Scientist: What surface of the target does this binder cover?

Colleague: A patch of helices and neighbouring loops, with nonpolar side chains, arginines and exposed backbone, on an antitoxin Xre/MbcA/ParS-like toxin-binding domain-containing protein from Pseudomonadota. All structures and binding outcomes here are computed, not measured.

Scientist: The target sequence is MTENFAVQYSKVLKRATQVLGSREAAERWMAAPALGLERRRPIDMLSNAEDLEVLETFLGRIEYGVYH

The starting 80-residue minibinder, our first template, is PEELVRRIRGLVRELLKNAGSDPAKVEKLKREIKRLQRELKRVAEGEPEELKQKIFEQIKIFAALVADATGEEYENFLLQ

Predicted complex (target, then binder):
């Protein structure tokens, strides 16, 4: 559990840093409720594959939404 | 409209970077993002319906990110 959390946190944080443009933005995003995630915090969504898929889809829409 | 989306995304990234530390810069970026979103909505009227809907979805995504970062009401960004 703890090891899996740290691995998933690091993976999602790296992806979010790329998408949101800075580590500062990504860390704030991870820790705060997000309207686009039904007010869930991304840090609370790291424990199952379904939630991880939701996070990756959300980040992909920020980066690639209209013109791909 | 592609350039507008790219420019708005860049401004959103800059806003998110500064959200914890520079309120004056955040307010400037917020105003510019709103201005460009109005222009993007206007230009989107000339696109096929499928592309227009994708543009509106992108506007919603950017507005939610800005609202979360600034504490501003989501709806204040969505409709200009």
């Amino acid at each position: 559990m703890t090891e899996n959390f740290a691995v998933q946190y690091s993976k999602v944080l790296k992806r979010a840093t790329q998408v949101l443009g800075s580590r500062e933005a990504a860390e704030r995003w991870m820790a705060a409720p997000a309207l686009g995630l039904e007010r869930r915090r991304p840090i609370d969504m790291l424990s199952n594959a379904e939630d991880l898929e939701v996070l990756e889809t959300f980040l992909g829409r920020i980066e690639y939404g209209v013109y791909h | 409209p592609e350039e507008l989306v790219r420019r708005i995304r860049g401004l959103v990234r800059e806003l998110l970077k500064n959200a914890g530390s520079d309120p004056a810069k955040v307010e400037k970026l917020k105003r510019e993002i709103k201005r460009l979103q109005r222009e993007l909505k206007r230009v989107a009227e000339g696109e096929p319906e499928e592309l227009k809907q994708k543009i509106f979805e992108q506007i919603k995504i950017f507005a939610a990110l800005v609202a979360d970062a600034t504490g501003e009401e989501y709806e204040n960004f969505l409709l200009q």

Is A64M likely to strengthen binding?

Colleague: Yes, likely. Ala64, in the binder's third helix, only grazes the target's loop residues Leu35 and Gly36. The longer methionine rests against both, probably burying more nonpolar surface. This variant becomes the template.

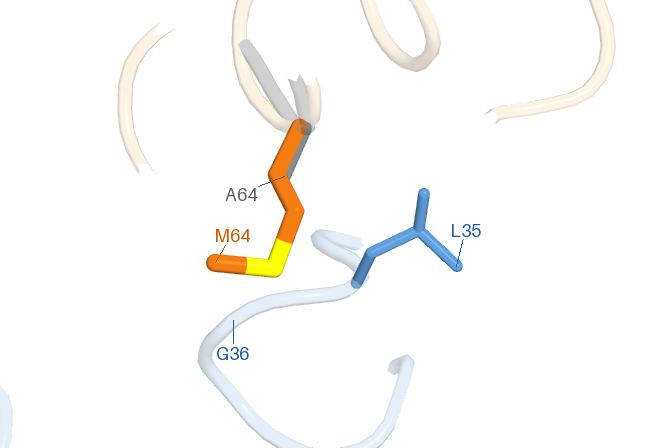
A64M, with the old side chain gray, the new one orange, and target Leu35 and Gly36 blue. Only one of the repeated predictions is pictured each time, with dashes for its possible hydrogen bonds; the text follows the consensus of the predictions, so the two can differ.

Scientist: Assume L65E is introduced. Is binding predicted to drop?

Colleague: Yes, sharply. The binder's Leu65, in helix 3, lies against target Phe58 and Ile62. Glutamate still reaches both, but burying a charge there is presumably costly. Contacts elsewhere shift too, with binder Arg13 and Lys17 losing packing along target Leu20 to Ser22.

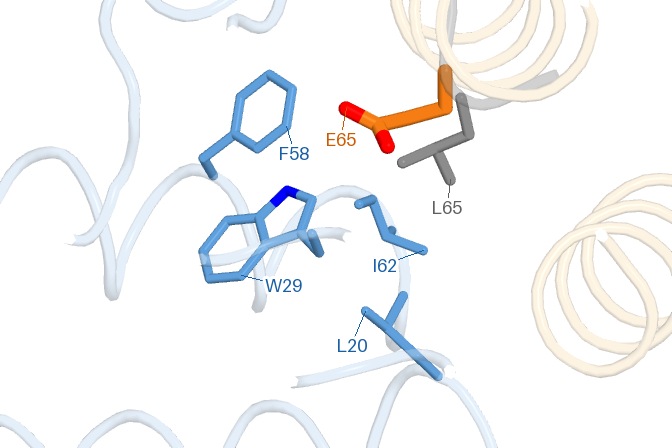
L65E beside target Leu20, Trp29, Phe58 and Ile62.

Scientist: True or false: the Y74L variant is predicted to bind less tightly than the template.

Colleague: False; it is modelled as tighter and becomes the template. Tyr74, in a binder loop, leans on target Leu35, which leucine hardly reaches. Binder Pro1 and Val5 gain contacts with target Tyr67 and Val66 respectively, but the contacts don't clearly explain the improvement.

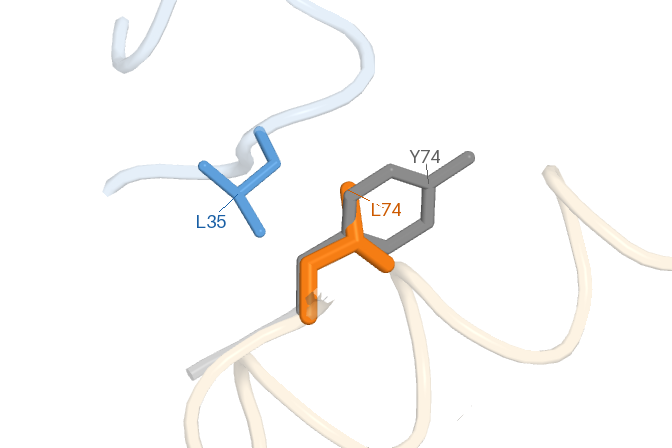
Y74L beside target Leu35.

Scientist: Is the E2L+L65Y version expected to be a better binder?

Colleague: No, a poorer one. In binder helix 1, Leu2 adds contact with target Val66 but loses Glu2's backbone hydrogen bond to Tyr67. Binder Tyr65 keeps leucine's partners and reaches target Trp29, while binder Gln58 loses its hydrogen bond to target Val66. The larger ring may disturb the fit, though neither substitution is isolated.

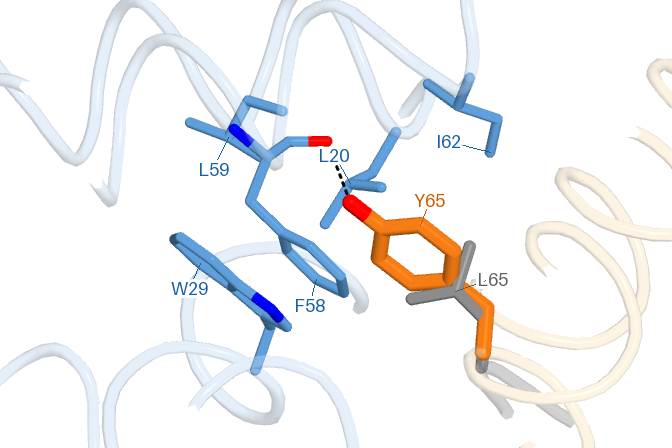
L65Y beside target Leu20, Trp29, Phe58, Leu59 and Ile62.

Scientist: Does M64W retain, exceed or fall short of the template's predicted binding?

Colleague: It falls short. Tryptophan keeps methionine's contacts with target Leu35 and Gly36 and adds Phe58. Despite that reach, a rigid ring may fit this loop less well than a flexible chain.

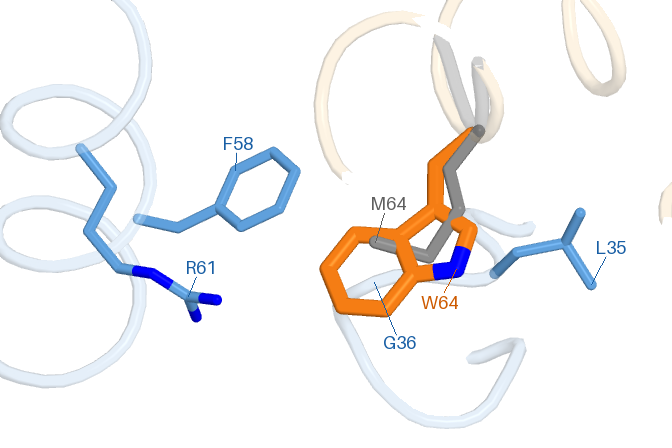
M64W beside target Leu35, Gly36, Phe58 and Arg61.

Scientist: If we make D68F, do we lose affinity?

Colleague: Yes, predicted affinity falls steeply. Asp68, in binder helix 3, sits against target Ala34 and Leu35 and hydrogen-bonds to the Leu35 backbone. Phenylalanine is bulkier and cannot make that bond. That is a plausible cause, but the variant cannot be placed reliably on the target.

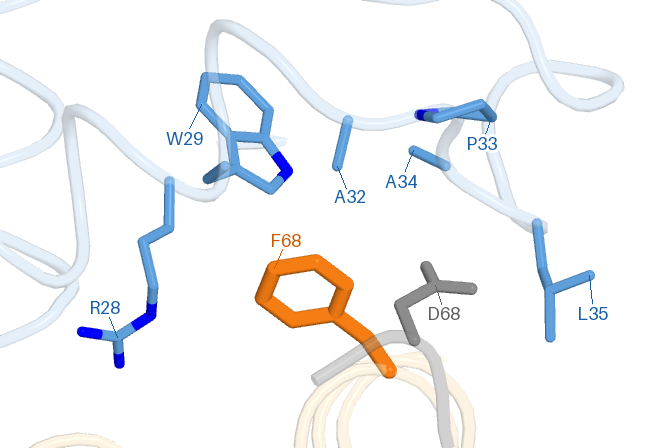
D68F beside target Arg28, Trp29 and Ala32 through Leu35.

Scientist: Is R13M+N18Y likely to strengthen binding?

Colleague: No, it is probably neutral, so the template stays. In binder helix 1, Arg13 hydrogen-bonds to the target's Val19 backbone and touches Leu20 and Gly21; methionine keeps only Leu20. Binder residue 18 merely brushes target Arg28 either way. Binder Leu16 and Gln58 also lose contacts, leaving the level result unexplained.

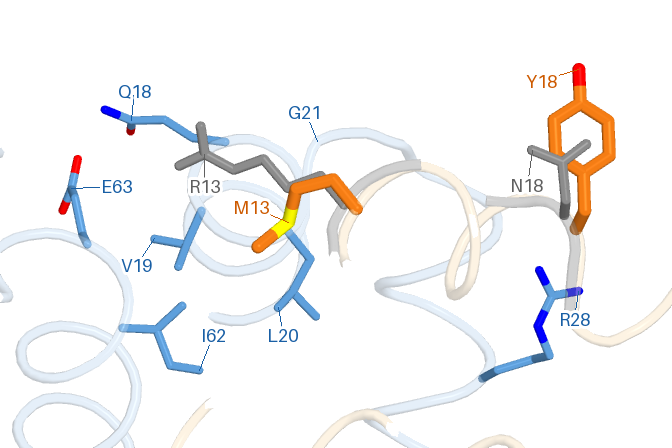
R13M+N18Y beside target Gln18 through Gly21, Arg28, Ile62 and Glu63.

Scientist: Suppose we introduce M64A. Is binding predicted to drop?

Colleague: Yes, it is. Returning to alanine gives up the packing against target Leu35 and Gly36, leaving a faint touch on Leu35. This supports the idea that methionine fills useful space.

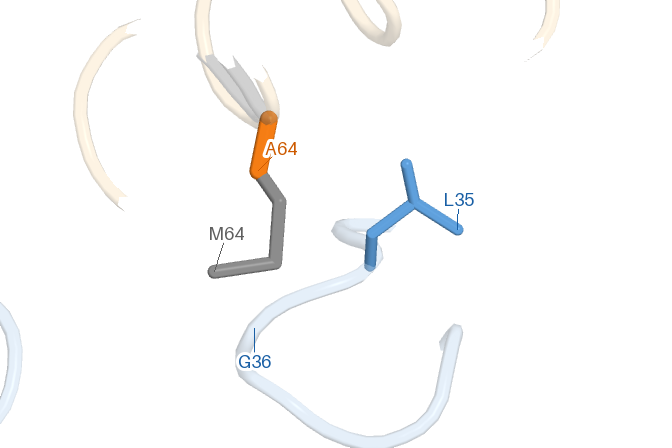
M64A beside target Leu35 and Gly36.

Scientist: True or false: V5F loosens predicted binding.

Colleague: True. Val5, in binder helix 1, meets target Val66 and Tyr67, as does phenylalanine. However, binder Arg9 loses its hydrogen bond to target Ile62, and binder Ile61 loses contact with that same residue. The extra bulk may nudge the helices out of position.

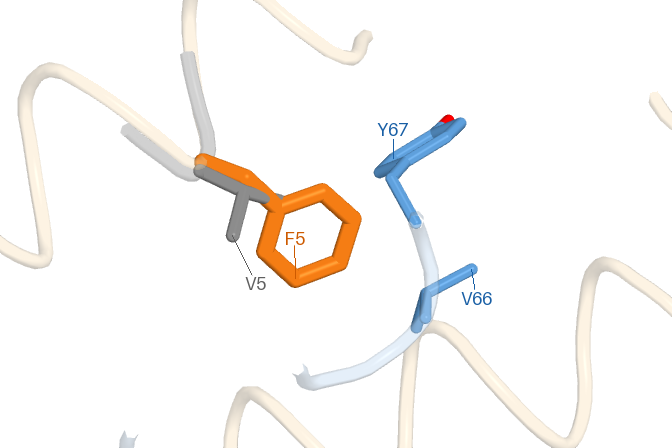
V5F beside target Val66 and Tyr67.

Scientist: Is the L16K version a better binder than the template?

Colleague: No, it is predicted to be poorer. Leu16, in binder helix 1, nestles against target Leu20 and hydrogen-bonds through its own backbone to target Arg28. Lysine keeps both interactions, though others rearrange. Its charge probably suits that nonpolar neighbour less well.

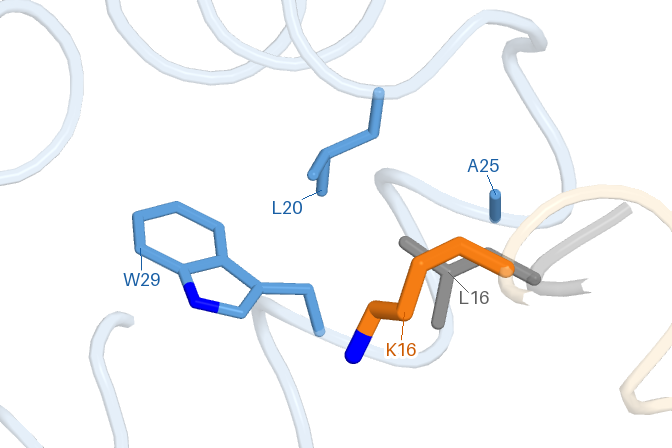
L16K beside target Leu20, Ala25 and Trp29.

Scientist: Does M64Y match, exceed or fall short of the template?

Colleague: Its modelled binding falls short. Tyrosine covers target Leu35 and Gly36 as methionine does, and binder Arg6 gains a hydrogen bond to the target's His68 backbone. Those contacts don't explain the loss, but as with tryptophan, a ring may be an awkward shape here.

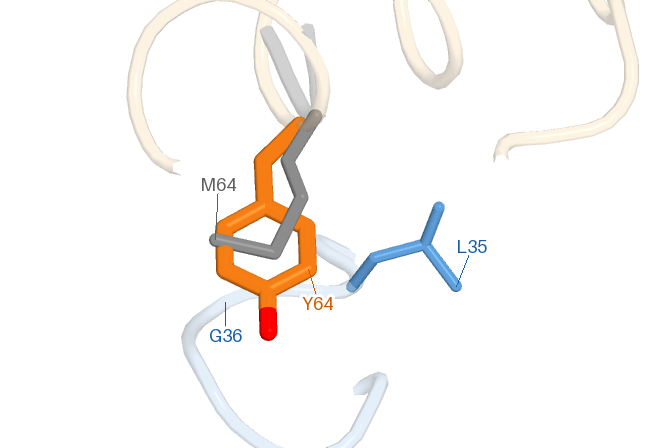
M64Y beside target Leu35 and Gly36.

Scientist: With Q58Y+D68I, do we lose affinity?

Colleague: Yes, the predicted loss is large. Gln58, in binder helix 3, hydrogen-bonds to the backbone of target Arg61 and Val66, while binder Asp68 holds that of target Leu35. Replacing both may remove these anchors. The variant's binding position is uncertain, however, and the two effects can't be separated.

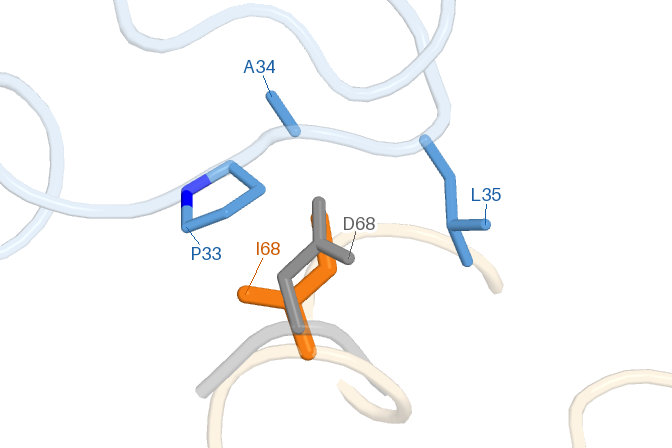
D68I beside target Pro33, Ala34 and Leu35, with the variant laid onto the template's pose.

Scientist: Is R9N+G20F likely to strengthen binding?

Colleague: No, it probably weakens it. Arg9, in binder helix 1, hydrogen-bonds to the target's Ile62 backbone, whereas the shorter asparagine finds no lasting partner. In a binder loop, Phe20 lies against target Arg28, which glycine only skims. The lost bond may outweigh that gain, though either substitution could be responsible.

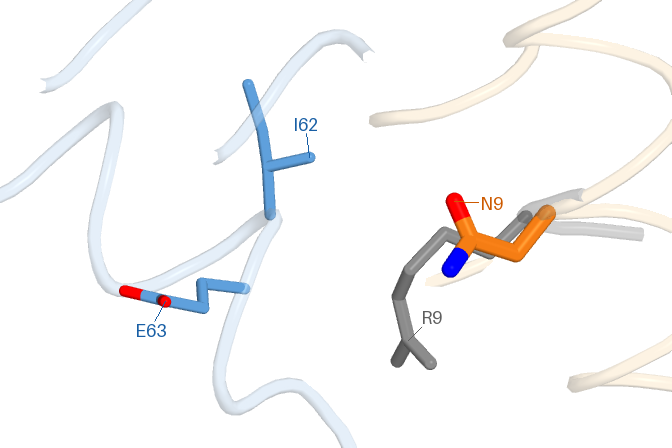
R9N beside target Ile62 and Glu63.

Scientist: Assume K25L+M64A is introduced. Is binding predicted to drop?

Colleague: Yes. Position 25, in binder helix 2, makes no persistent target contact as lysine or leucine. Binder Ala64 touches target Leu35 but loses Gly36. Since M64A alone also lowers predicted binding, it is the likelier cause.

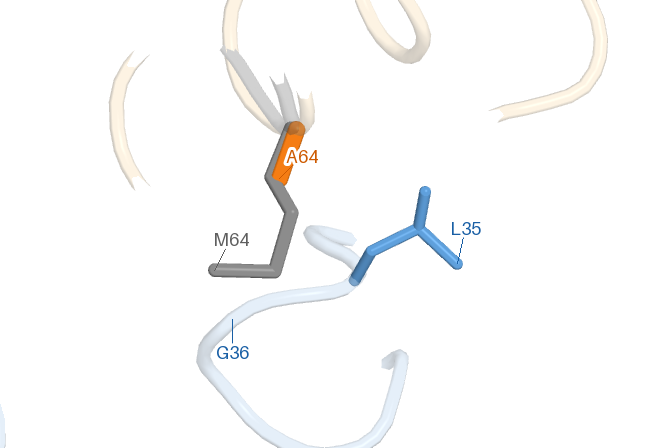
M64A beside target Leu35 and Gly36.

Scientist: True or false: the D68P variant is expected to bind less tightly.

Colleague: True. Proline stays against target Leu35 but loses aspartate's hydrogen bond to it and the contact with Ala34. Binder Leu16 also parts from target Leu20. The missing bond probably matters, and proline may additionally strain the helix.

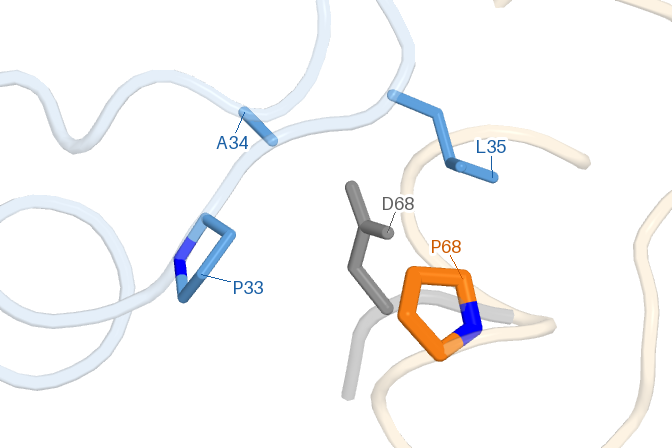
D68P beside target Pro33, Ala34 and Leu35.

Scientist: If we make E57N+L79P, do we lose affinity?

Colleague: No, we are predicted to gain it, and this becomes the template. Glu57, in binder helix 3, forms a salt bridge with target Arg61, while asparagine has no stable target partner. Binder loop residue 79 has none before or after, and binder Pro1 and Val5 lose the contacts gained with Y74L. The contacts don't explain the gain, and neither substitution can be credited alone.

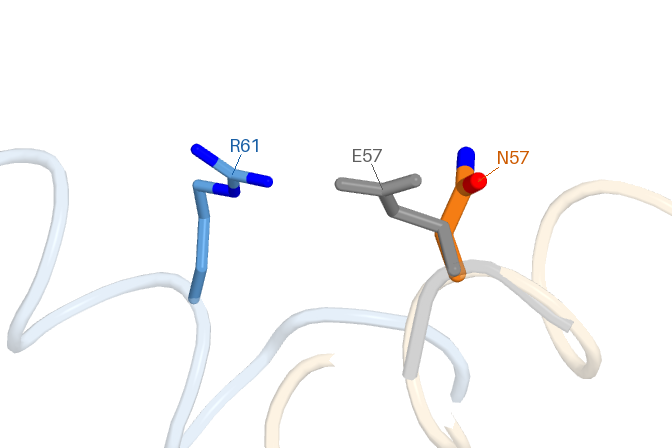
E57N beside target Arg61.

Scientist: Which design is best overall?

Colleague: The one carrying E57N+A64M+Y74L+L79P. It is predicted to bind far better than the start, with a confidently modelled interface. Its sequence is PEELVRRIRGLVRELLKNAGSDPAKVEKLKREIKRLQRELKRVAEGEPEELKQKIFNQIKIFAMLVADATGEELENFLPQ

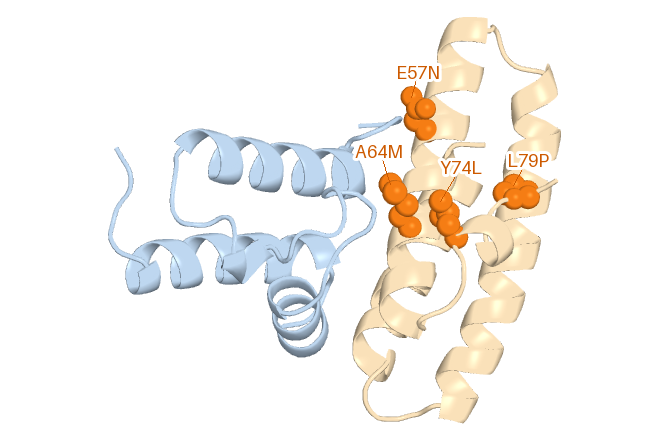
The whole final complex, with the target pale blue, the binder pale orange and the side chains changed by E57N+A64M+Y74L+L79P as orange spheres.

Scientist: So what does this target want from a binder?

Colleague: The predictions favor well-fitted nonpolar side chains and hydrogen bonds to the target's backbone, supplied by binder helices 1 and 3. For packing, they favor the binder's flexible Met64 over target Leu35 and Gly36, its Leu65 against Phe58 and Ile62, its Leu16 against Leu20, and its compact Val5 beside Tyr67.

For hydrogen bonding, they favor binder Asp68 at the target's Leu35 backbone. Binder Gln58 and Arg9 also look worth keeping, though that evidence comes from paired substitutions. Binder Arg13 and the Glu57 salt bridge appear dispensable in the pairs tried, and leucine is preferred to tyrosine at binder position 74.

In the binder, the predictions argue against glutamate at 65, lysine at 16, aromatic rings at 5 and 64 and possibly 65, alanine at 64, and giving up Asp68. Touching more of the target does not by itself improve predicted binding.